Biochemist: How does a nanobody grip a patch of cupin 2 domain-containing protein, a bacterial target, where alanines and prolines mingle with polar and charged side chains on strands and loops?

The target sequence: MSNLFADLPPEGAAEEAFATLLTAPGARIERIVSRGQASPPGFWYDQDEDEWVAVLAGAATLRFEDTPAPLNLTAGDHVWIAAHRRHRVEATADPTIWLAVHLARG

The starting nanobody: QVQLVESGGGLVQAGGSLRLSCAASGSTSNIVNMGWYRQAPGKQRELVAAIYSSGSIYYADSVKGRFTLSRDNAKNTVYLQMNSLKPEDTAVYYCNVLTYEIYWGQGTQVTVSS

Folding the sequences together gives this model.
């Protein structure tokens, strides 16, 4: 795909859609499209790589296990998530388009 | 494009209870969260409680066990039941709704006398 806002998954999709845009040594770039999905109860992401993620369109709420207050994101917002910093998605607008960069820890 | 109608504030003695409500209308098809913030004189606005589309609810540590947030999804309305009120709870309480944009109510005064 050449346009990050095109070719979205259909409405009503059960799960977020992930598309790898680039794989390079130590780095991976992906588009994520959410359509109202949120993390299941009790689920926390715990990733081996650092992640820089931006909201290109839509809105979302992230929650970090180490920070009681949730983080609201709207279009243009971005956040750095260090490896193994546990987080979950509490809510997403339909659609929400994310750009994520995953970086291997050296 | 979202209108918020708040009610339920007022004056109450310490140990008393109040119930706030906030109804969202207009372009409400994509609500990400609904909740309440408060702002005391000379302080920054702080998040009190919020409910997310996941069903998860956040409470600030200062209100846990005393405040209960609930939502009527059919009416896009949230309620904040405030029990065991303390003078420190005195503030203007603002309804907050996140869609693609952030919407604020006009605020309702809660005053807790000792």
């Amino acid at each position: 795909m050449s346009n990050l806002f095109a070719d979205l998954p259909p409405e009503g999709a059960a799960e977020e859609a992930f598309a790898t845009l680039l794989t390079a040594p130590g780095a991976r770039i992906e588009r994520i499209v959410s359509r109202g999905q949120a993390s299941p109860p009790g689920f926390w992401y715990d990733q081996d790589e650092d992640e820089w993620v931006a909201v290109l369109a839509g809105a979302a709420t992230l929650r970090f296990e180490d920070t009681p207050a949730p983080l609201n994101l709207t279009a243009g917002d971005h956040v750095w998530i260090a490896a193994h910093r546990r987080h979950r998605v509490e809510a997403t607008a339909d659609p929400t388009i994310w750009l994520a960069v995953h970086l291997a820890r050296g | 494009q979202v209108q918020l109608v708040e009610s339920g504030g007022g004056l109450v003695q310490a140990g008393g209870s109040l119930r706030l409500s906030c109804a969202a209308s207009g372009s409400t098809s994509n609500i990400v969260n609904m909740g309440w913030y408060r702002q005391a004189p000379g302080k920054q606005r702080e998040l009190v409680a919020a409910i997310y589309s996941s069903g998860s609810i956040y409470y600030a540590d200062s209100v846990k066990g005393r405040f209960t947030l609930s939502r009527d999804n059919a009416k896009n309305t949230v309620y904040l039941q405030m029990n065991s009120l303390k003078p420190e709870d005195t503030a203007v309480y603002y309804c907050n709704v996140l869609t693609y944009e952030i919407y604020w109510g006009q605020g309702t005064q809660v005053t807790v006398s000792s």

Structural biologist: It has to cover the nonpolar parts without stranding polar groups. Every structure and binding change here is a model's prediction, not a measurement. Numbering runs sequentially along each chain, with no antibody scheme. Each mutant is compared with the reference, the best design so far.

Biochemist: Does V32I+Y100F help, hurt or do neither?

Structural biologist: It helps predicted binding and becomes the reference. In CDR1, the longer I32 keeps target A91 and A93 and trades A60 for A59 and T92. In CDR3, F100 still covers target G58 and A93, but packs against D94 instead of hydrogen-bonding to its backbone. Extra nonpolar contact may suit these small residues, though neither mutation is isolated.

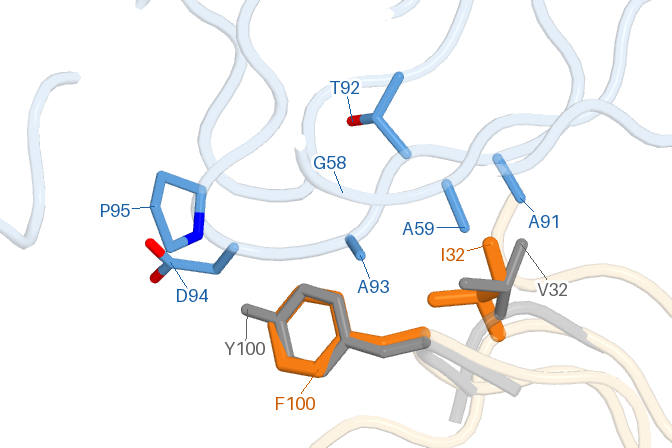
V32I+Y100F near target G58, A59 and A91 to P95, with old side chains gray, new ones orange and target residues blue. Throughout, dashed lines are the polar contacts of just the one model drawn; the text follows the consensus of the predictions, so the two can differ.

Biochemist: With N30G, is binding stronger or weaker?

Structural biologist: Neither; it is predicted to be about equal, so the reference stays. By now N30, in CDR1, only grazes target D94, leaving glycine little to lose.

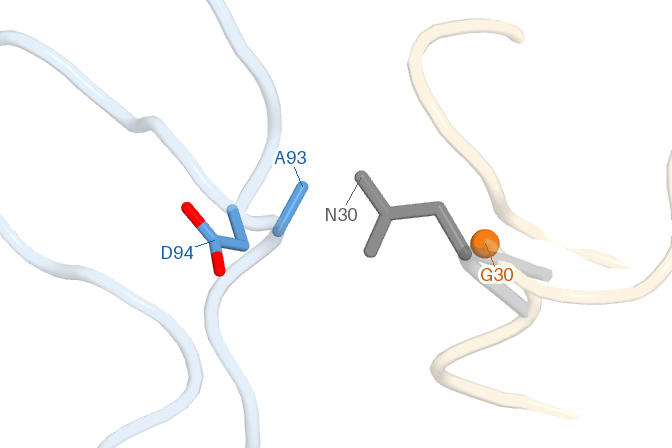
N30G beside target A93 and D94.

Biochemist: Is N30S+Y52K an improvement?

Structural biologist: No, it's a large predicted step backward, with no reliable docking. Y52, in CDR2, lies against target T61, P70 and E90. Since position 30 tolerates glycine, I suspect the lysine, which cannot replace that flat ring.

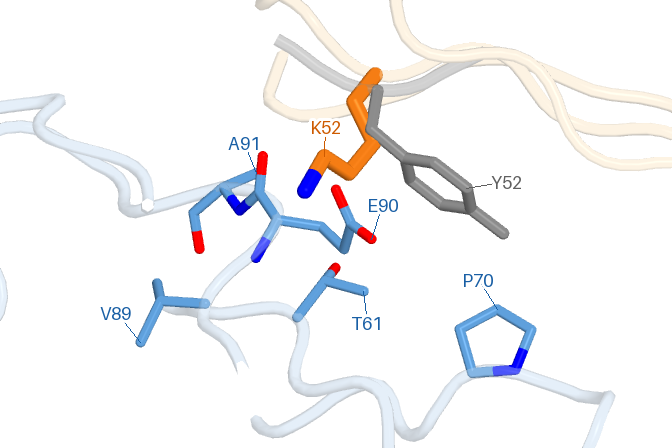
Y52K overlaid on the reference pose, near target T61, P70 and E90.

Biochemist: True or false: I32V+L98S would favor binding.

Structural biologist: False; it is expected to disfavor binding heavily, and the model cannot place it convincingly. Valine at 32 docks in the starting design, so suspicion falls on CDR3, where a small, polar serine replaces the leucine resting on target N72.

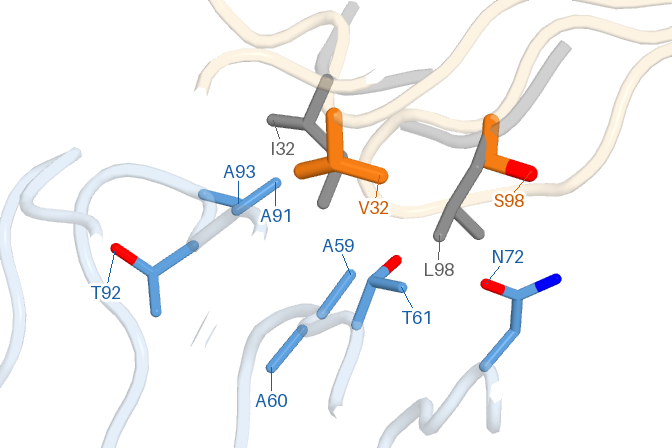
I32V+L98S near target A59, N72 and A91 to A93.

Biochemist: Were the binder to carry S56T, how would it fare?

Structural biologist: Likely on par with the reference, which stays. Both hydroxyls at this CDR2 position hydrogen-bond to target E90, and threonine's added packing there brings no predicted gain.

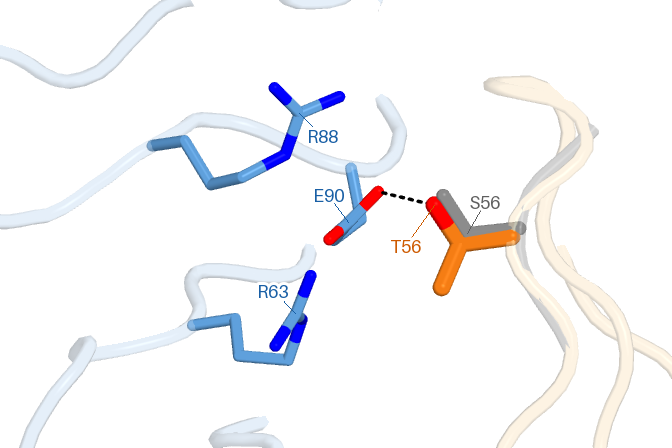
S56T near target R63, R88 and E90.

Biochemist: How do you rate Y58T?

Structural biologist: It helps in the prediction and is carried forward. This CDR2 tyrosine lies along target P68, A69 and P70, whereas threonine packs against R63 and hydrogen-bonds to it. Binder I32 gains target A60 and framework L47 gains A69, while binder S54 loses its hydrogen bonds to E90. The smaller side chain may let the nanobody settle differently.

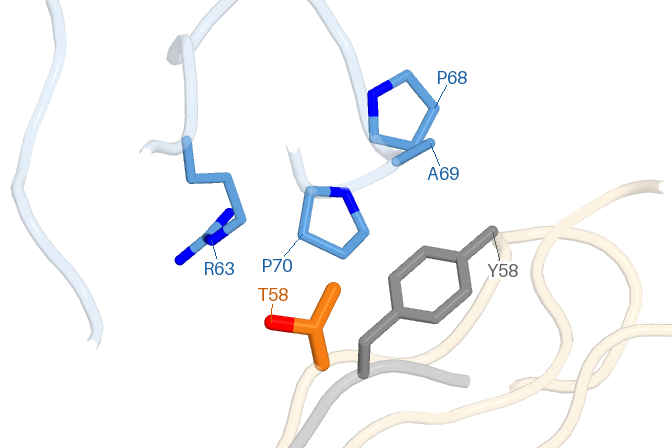
Y58T near target R63 and P68 to P70.

Biochemist: Stronger or weaker with N30G+N33Q?

Structural biologist: Much weaker, by prediction. Position 30 has no lasting contact either way. N33, in CDR1, hydrogen-bonds to target T61 and N72, but glutamine keeps only T61, and binder I32 loses A60. With N30G neutral earlier, the likely trouble is an amide reaching too far to bridge both partners.

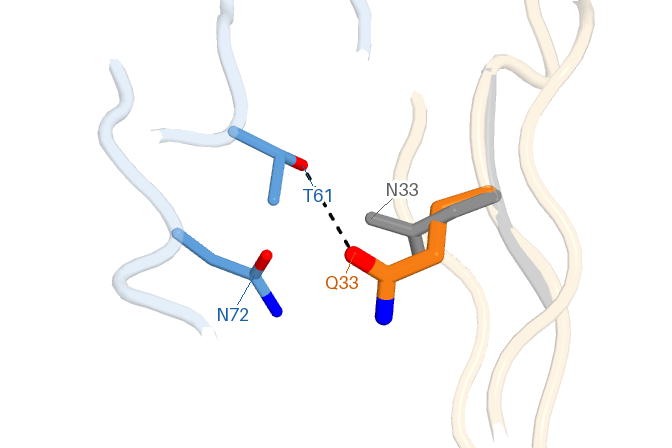
N33Q beside target T61 and N72.

Biochemist: Does T58R+L98P improve on the reference?

Structural biologist: No, it's a big computed step backward, without a trustworthy pose. Arginine would put positive charge near target R63, threonine's partner. Proline removes the leucine lying on target A59 and N72 and constrains the backbone. Either could be responsible.

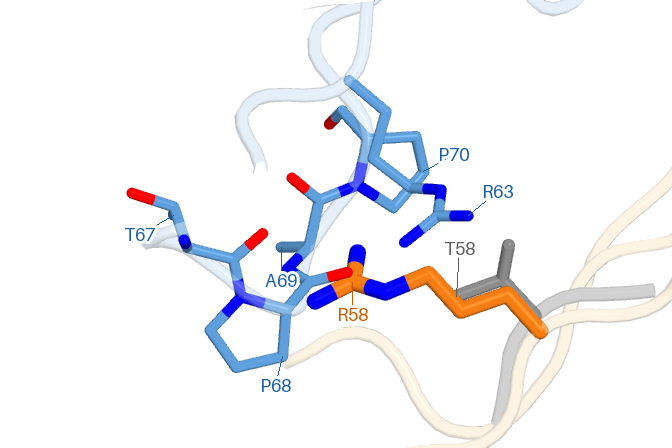
T58R overlaid on the reference pose, near target R63 and T67 to P70.

Biochemist: S56F+F100L would favor binding: true or false?

Structural biologist: False; it is predicted to disfavor binding. F56 packs on target E90, which serine only brushes in this reference. But L100 keeps just G58, losing A93, and binder T58 parts from R63. Those losses may outweigh the gain, though I cannot divide the blame.

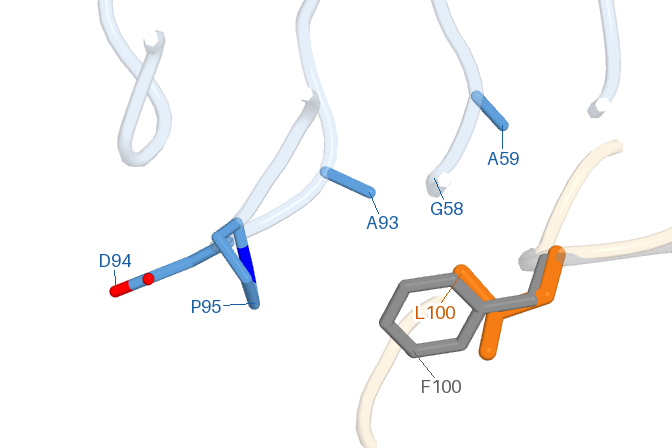
F100L near target G58, A59 and A93 to P95.

Biochemist: How would a binder with I32W+L98M fare?

Structural biologist: Likely far worse than the reference, and no dependable pose emerges. I32 fits against target A59, A60 and A91 to A93, where tryptophan may be too bulky. Methionine also changes the shape facing A59 and N72, so the cause is unresolved.

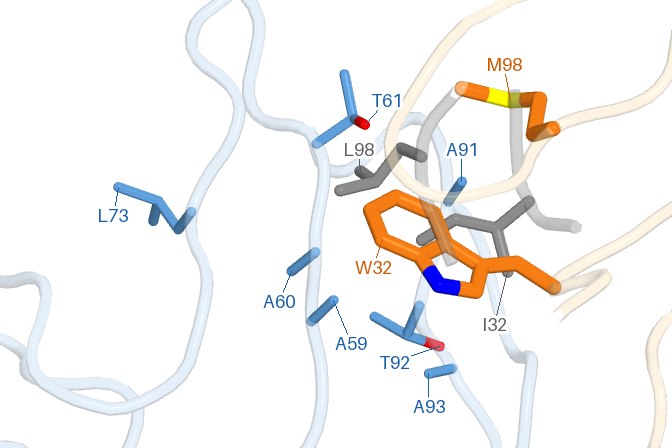
I32W+L98M near target A59 to T61 and A91 to A93.

Biochemist: Y52L+L98E: helpful, harmful or neutral?

Structural biologist: Very harmful in the model, which finds no convincing placement. The mutant gives up the ring over target T61, P70 and E90, and puts a charge where leucine covers A59 and N72. Both changes are plausibly costly.

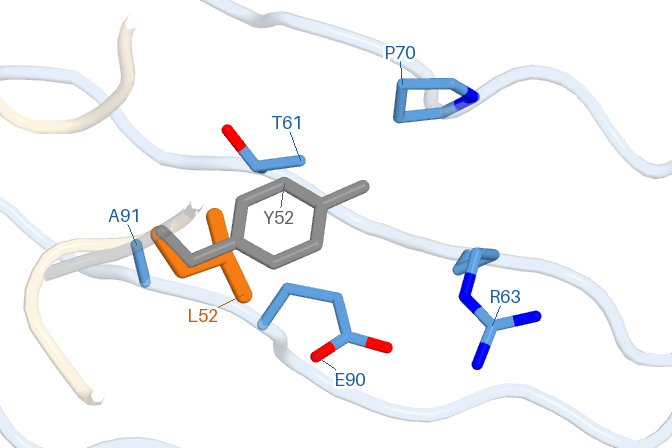
Y52L overlaid on the reference pose, near target T61, P70 and E90.

Biochemist: Which word fits Y52F+F100Y, stronger or weaker?

Structural biologist: Neither; predicted binding is about equal, and the reference stands. F52 keeps tyrosine's contacts and adds target R63, suggesting the ring matters more than its hydroxyl. Y100 restores the hydrogen bond to the D94 backbone. Binder S54 regains its bonds to E90, while I32 loses A60 and T58 loses its bond to R63.

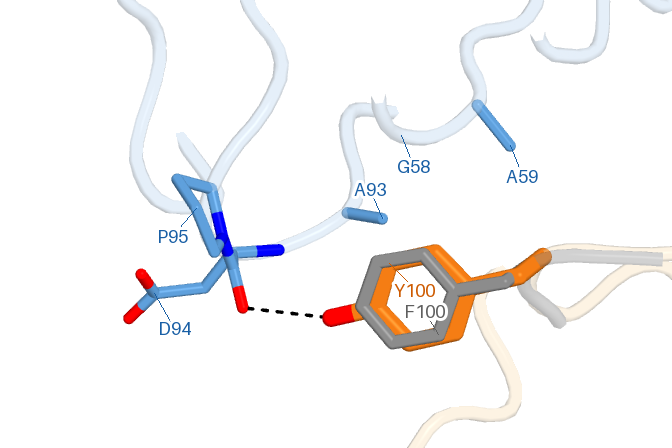
F100Y near target G58, A59 and A93 to P95.

Biochemist: Is N33K+Y52D a step forward?

Structural biologist: No, it's predicted to be far worse, with no credible docking. Lysine probably cannot reproduce asparagine's bridge between target T61 and N72, and aspartate replaces the ring with negative charge near E90. Their effects cannot be separated.

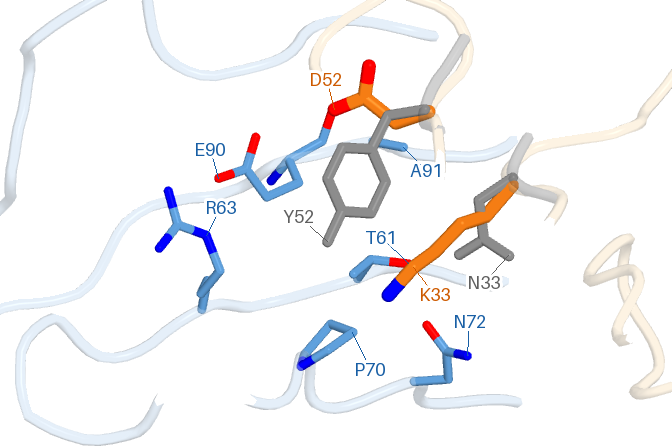
N33K+Y52D overlaid on the reference pose, near target T61, P70, N72 and E90.

Biochemist: True or false: I32M+F100R would favor binding.

Structural biologist: False; modelled binding is essentially unaffected, so we keep the reference. M32 retains all of isoleucine's partners except target A60. R100 leaves G58 but keeps A93 and hydrogen-bonds to the backbone of D94 and P95, perhaps compensating. Again binder S54 bonds to E90 while T58 loses its bond to R63.

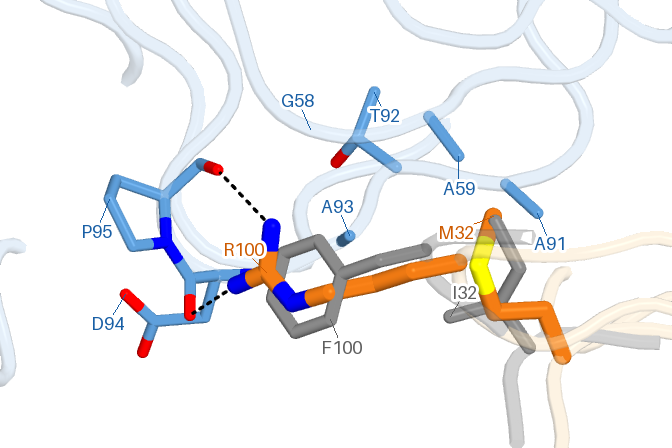
I32M+F100R near target G58, A59 and A91 to P95.

Biochemist: Suppose it carries N30Q+L98V. How does it fare?

Structural biologist: Likely better than the reference, which it replaces. Where N30 makes no stable contact, the longer Q30 packs on target D94 and hydrogen-bonds to its backbone. V98 keeps N72 and drops A59. Glutamine's reach is a tempting explanation, but valine may contribute too.

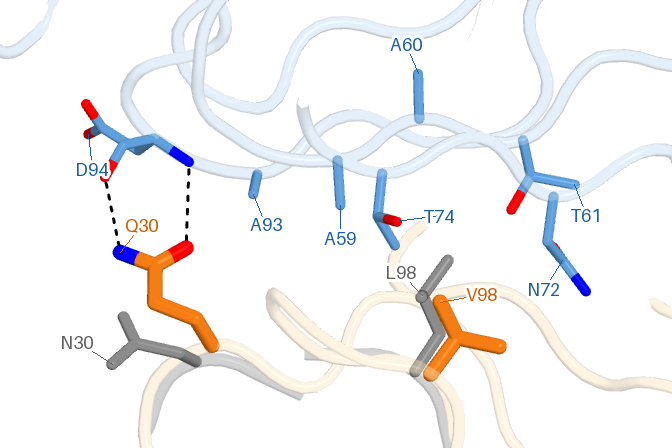
N30Q+L98V near target A59, N72, A93 and D94.

Biochemist: What's your rating for V98I+T99S?

Structural biologist: It hurts predicted binding. I98 still rests on target N72, and CDR3 residue 99 only skims A59 and T74 either way. Binder I102 loses N72, but the mutated residues' own contacts don't explain the decline.

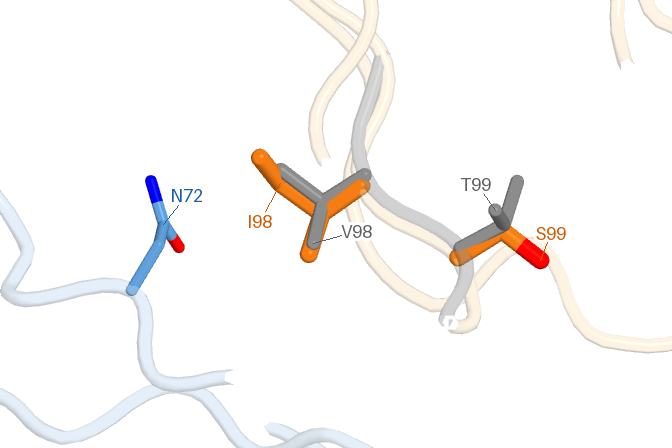
V98I+T99S beside target N72.

Biochemist: And is binding stronger or weaker with I32W?

Structural biologist: Far weaker, the model predicts. The nanobody adopts a different pose, with tryptophan against target A57 and P95 instead of isoleucine's A59, A60, A91 and A93. The large ring apparently does not fit there, which could also account for I32W+L98M.

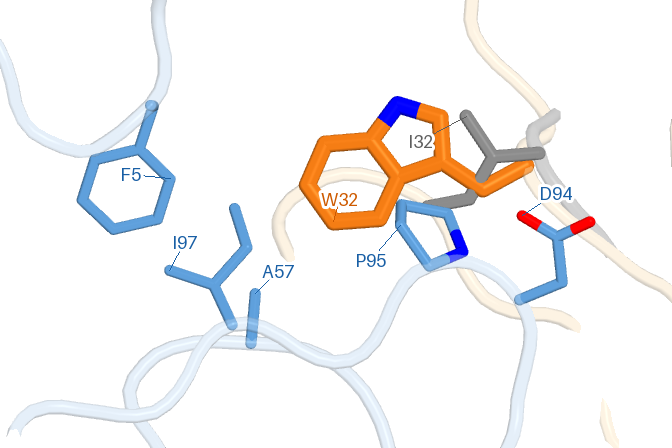
I32W near target A57, D94 and P95, with the reference overlaid on the mutant's pose.

Biochemist: Which design comes out best?

Structural biologist: The one carrying N30Q+V32I+Y58T+L98V+Y100F. It is predicted to bind far better than the start, with a confidently modelled interface.

Its sequence: QVQLVESGGGLVQAGGSLRLSCAASGSTSQIINMGWYRQAPGKQRELVAAIYSSGSITYADSVKGRFTLSRDNAKNTVYLQMNSLKPEDTAVYYCNVVTFEIYWGQGTQVTVSS

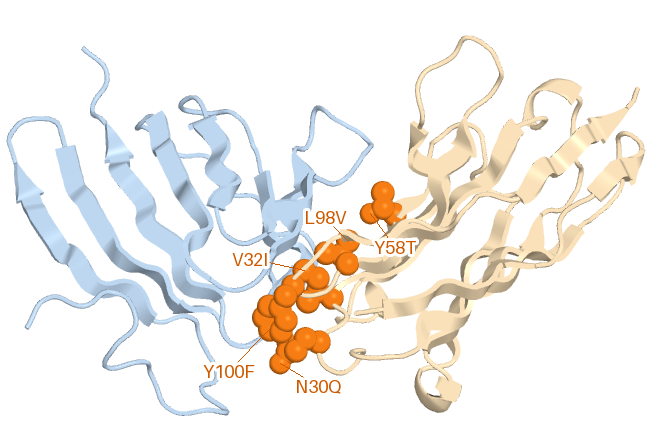
The final complex, with the target pale blue, the binder pale orange and side chains that differ from the start as orange spheres.

Biochemist: So what does this target want from a binder?

Structural biologist: The predictions favor a medium-sized hydrophobic residue at binder position 32 against the target's alanines, asparagine at 33 bridging T61 and N72, and an aromatic ring at 52 over T61, P70 and E90. They favor threonine at 58 beside R63, and valine or leucine at 98 on N72. Glutamine at 30 and phenylalanine at 100 meet the loop around A93 and D94, though 100 also accepts tyrosine or arginine in paired mutants. Binder L47 adds packing on A69 and P70, and I102 on N72 and T74.

They argue most directly against tryptophan at 32. Longer side chains at 33, nonaromatic ones at 52, and serine, glutamate or proline at 98 also look best avoided, although that evidence comes from double mutants.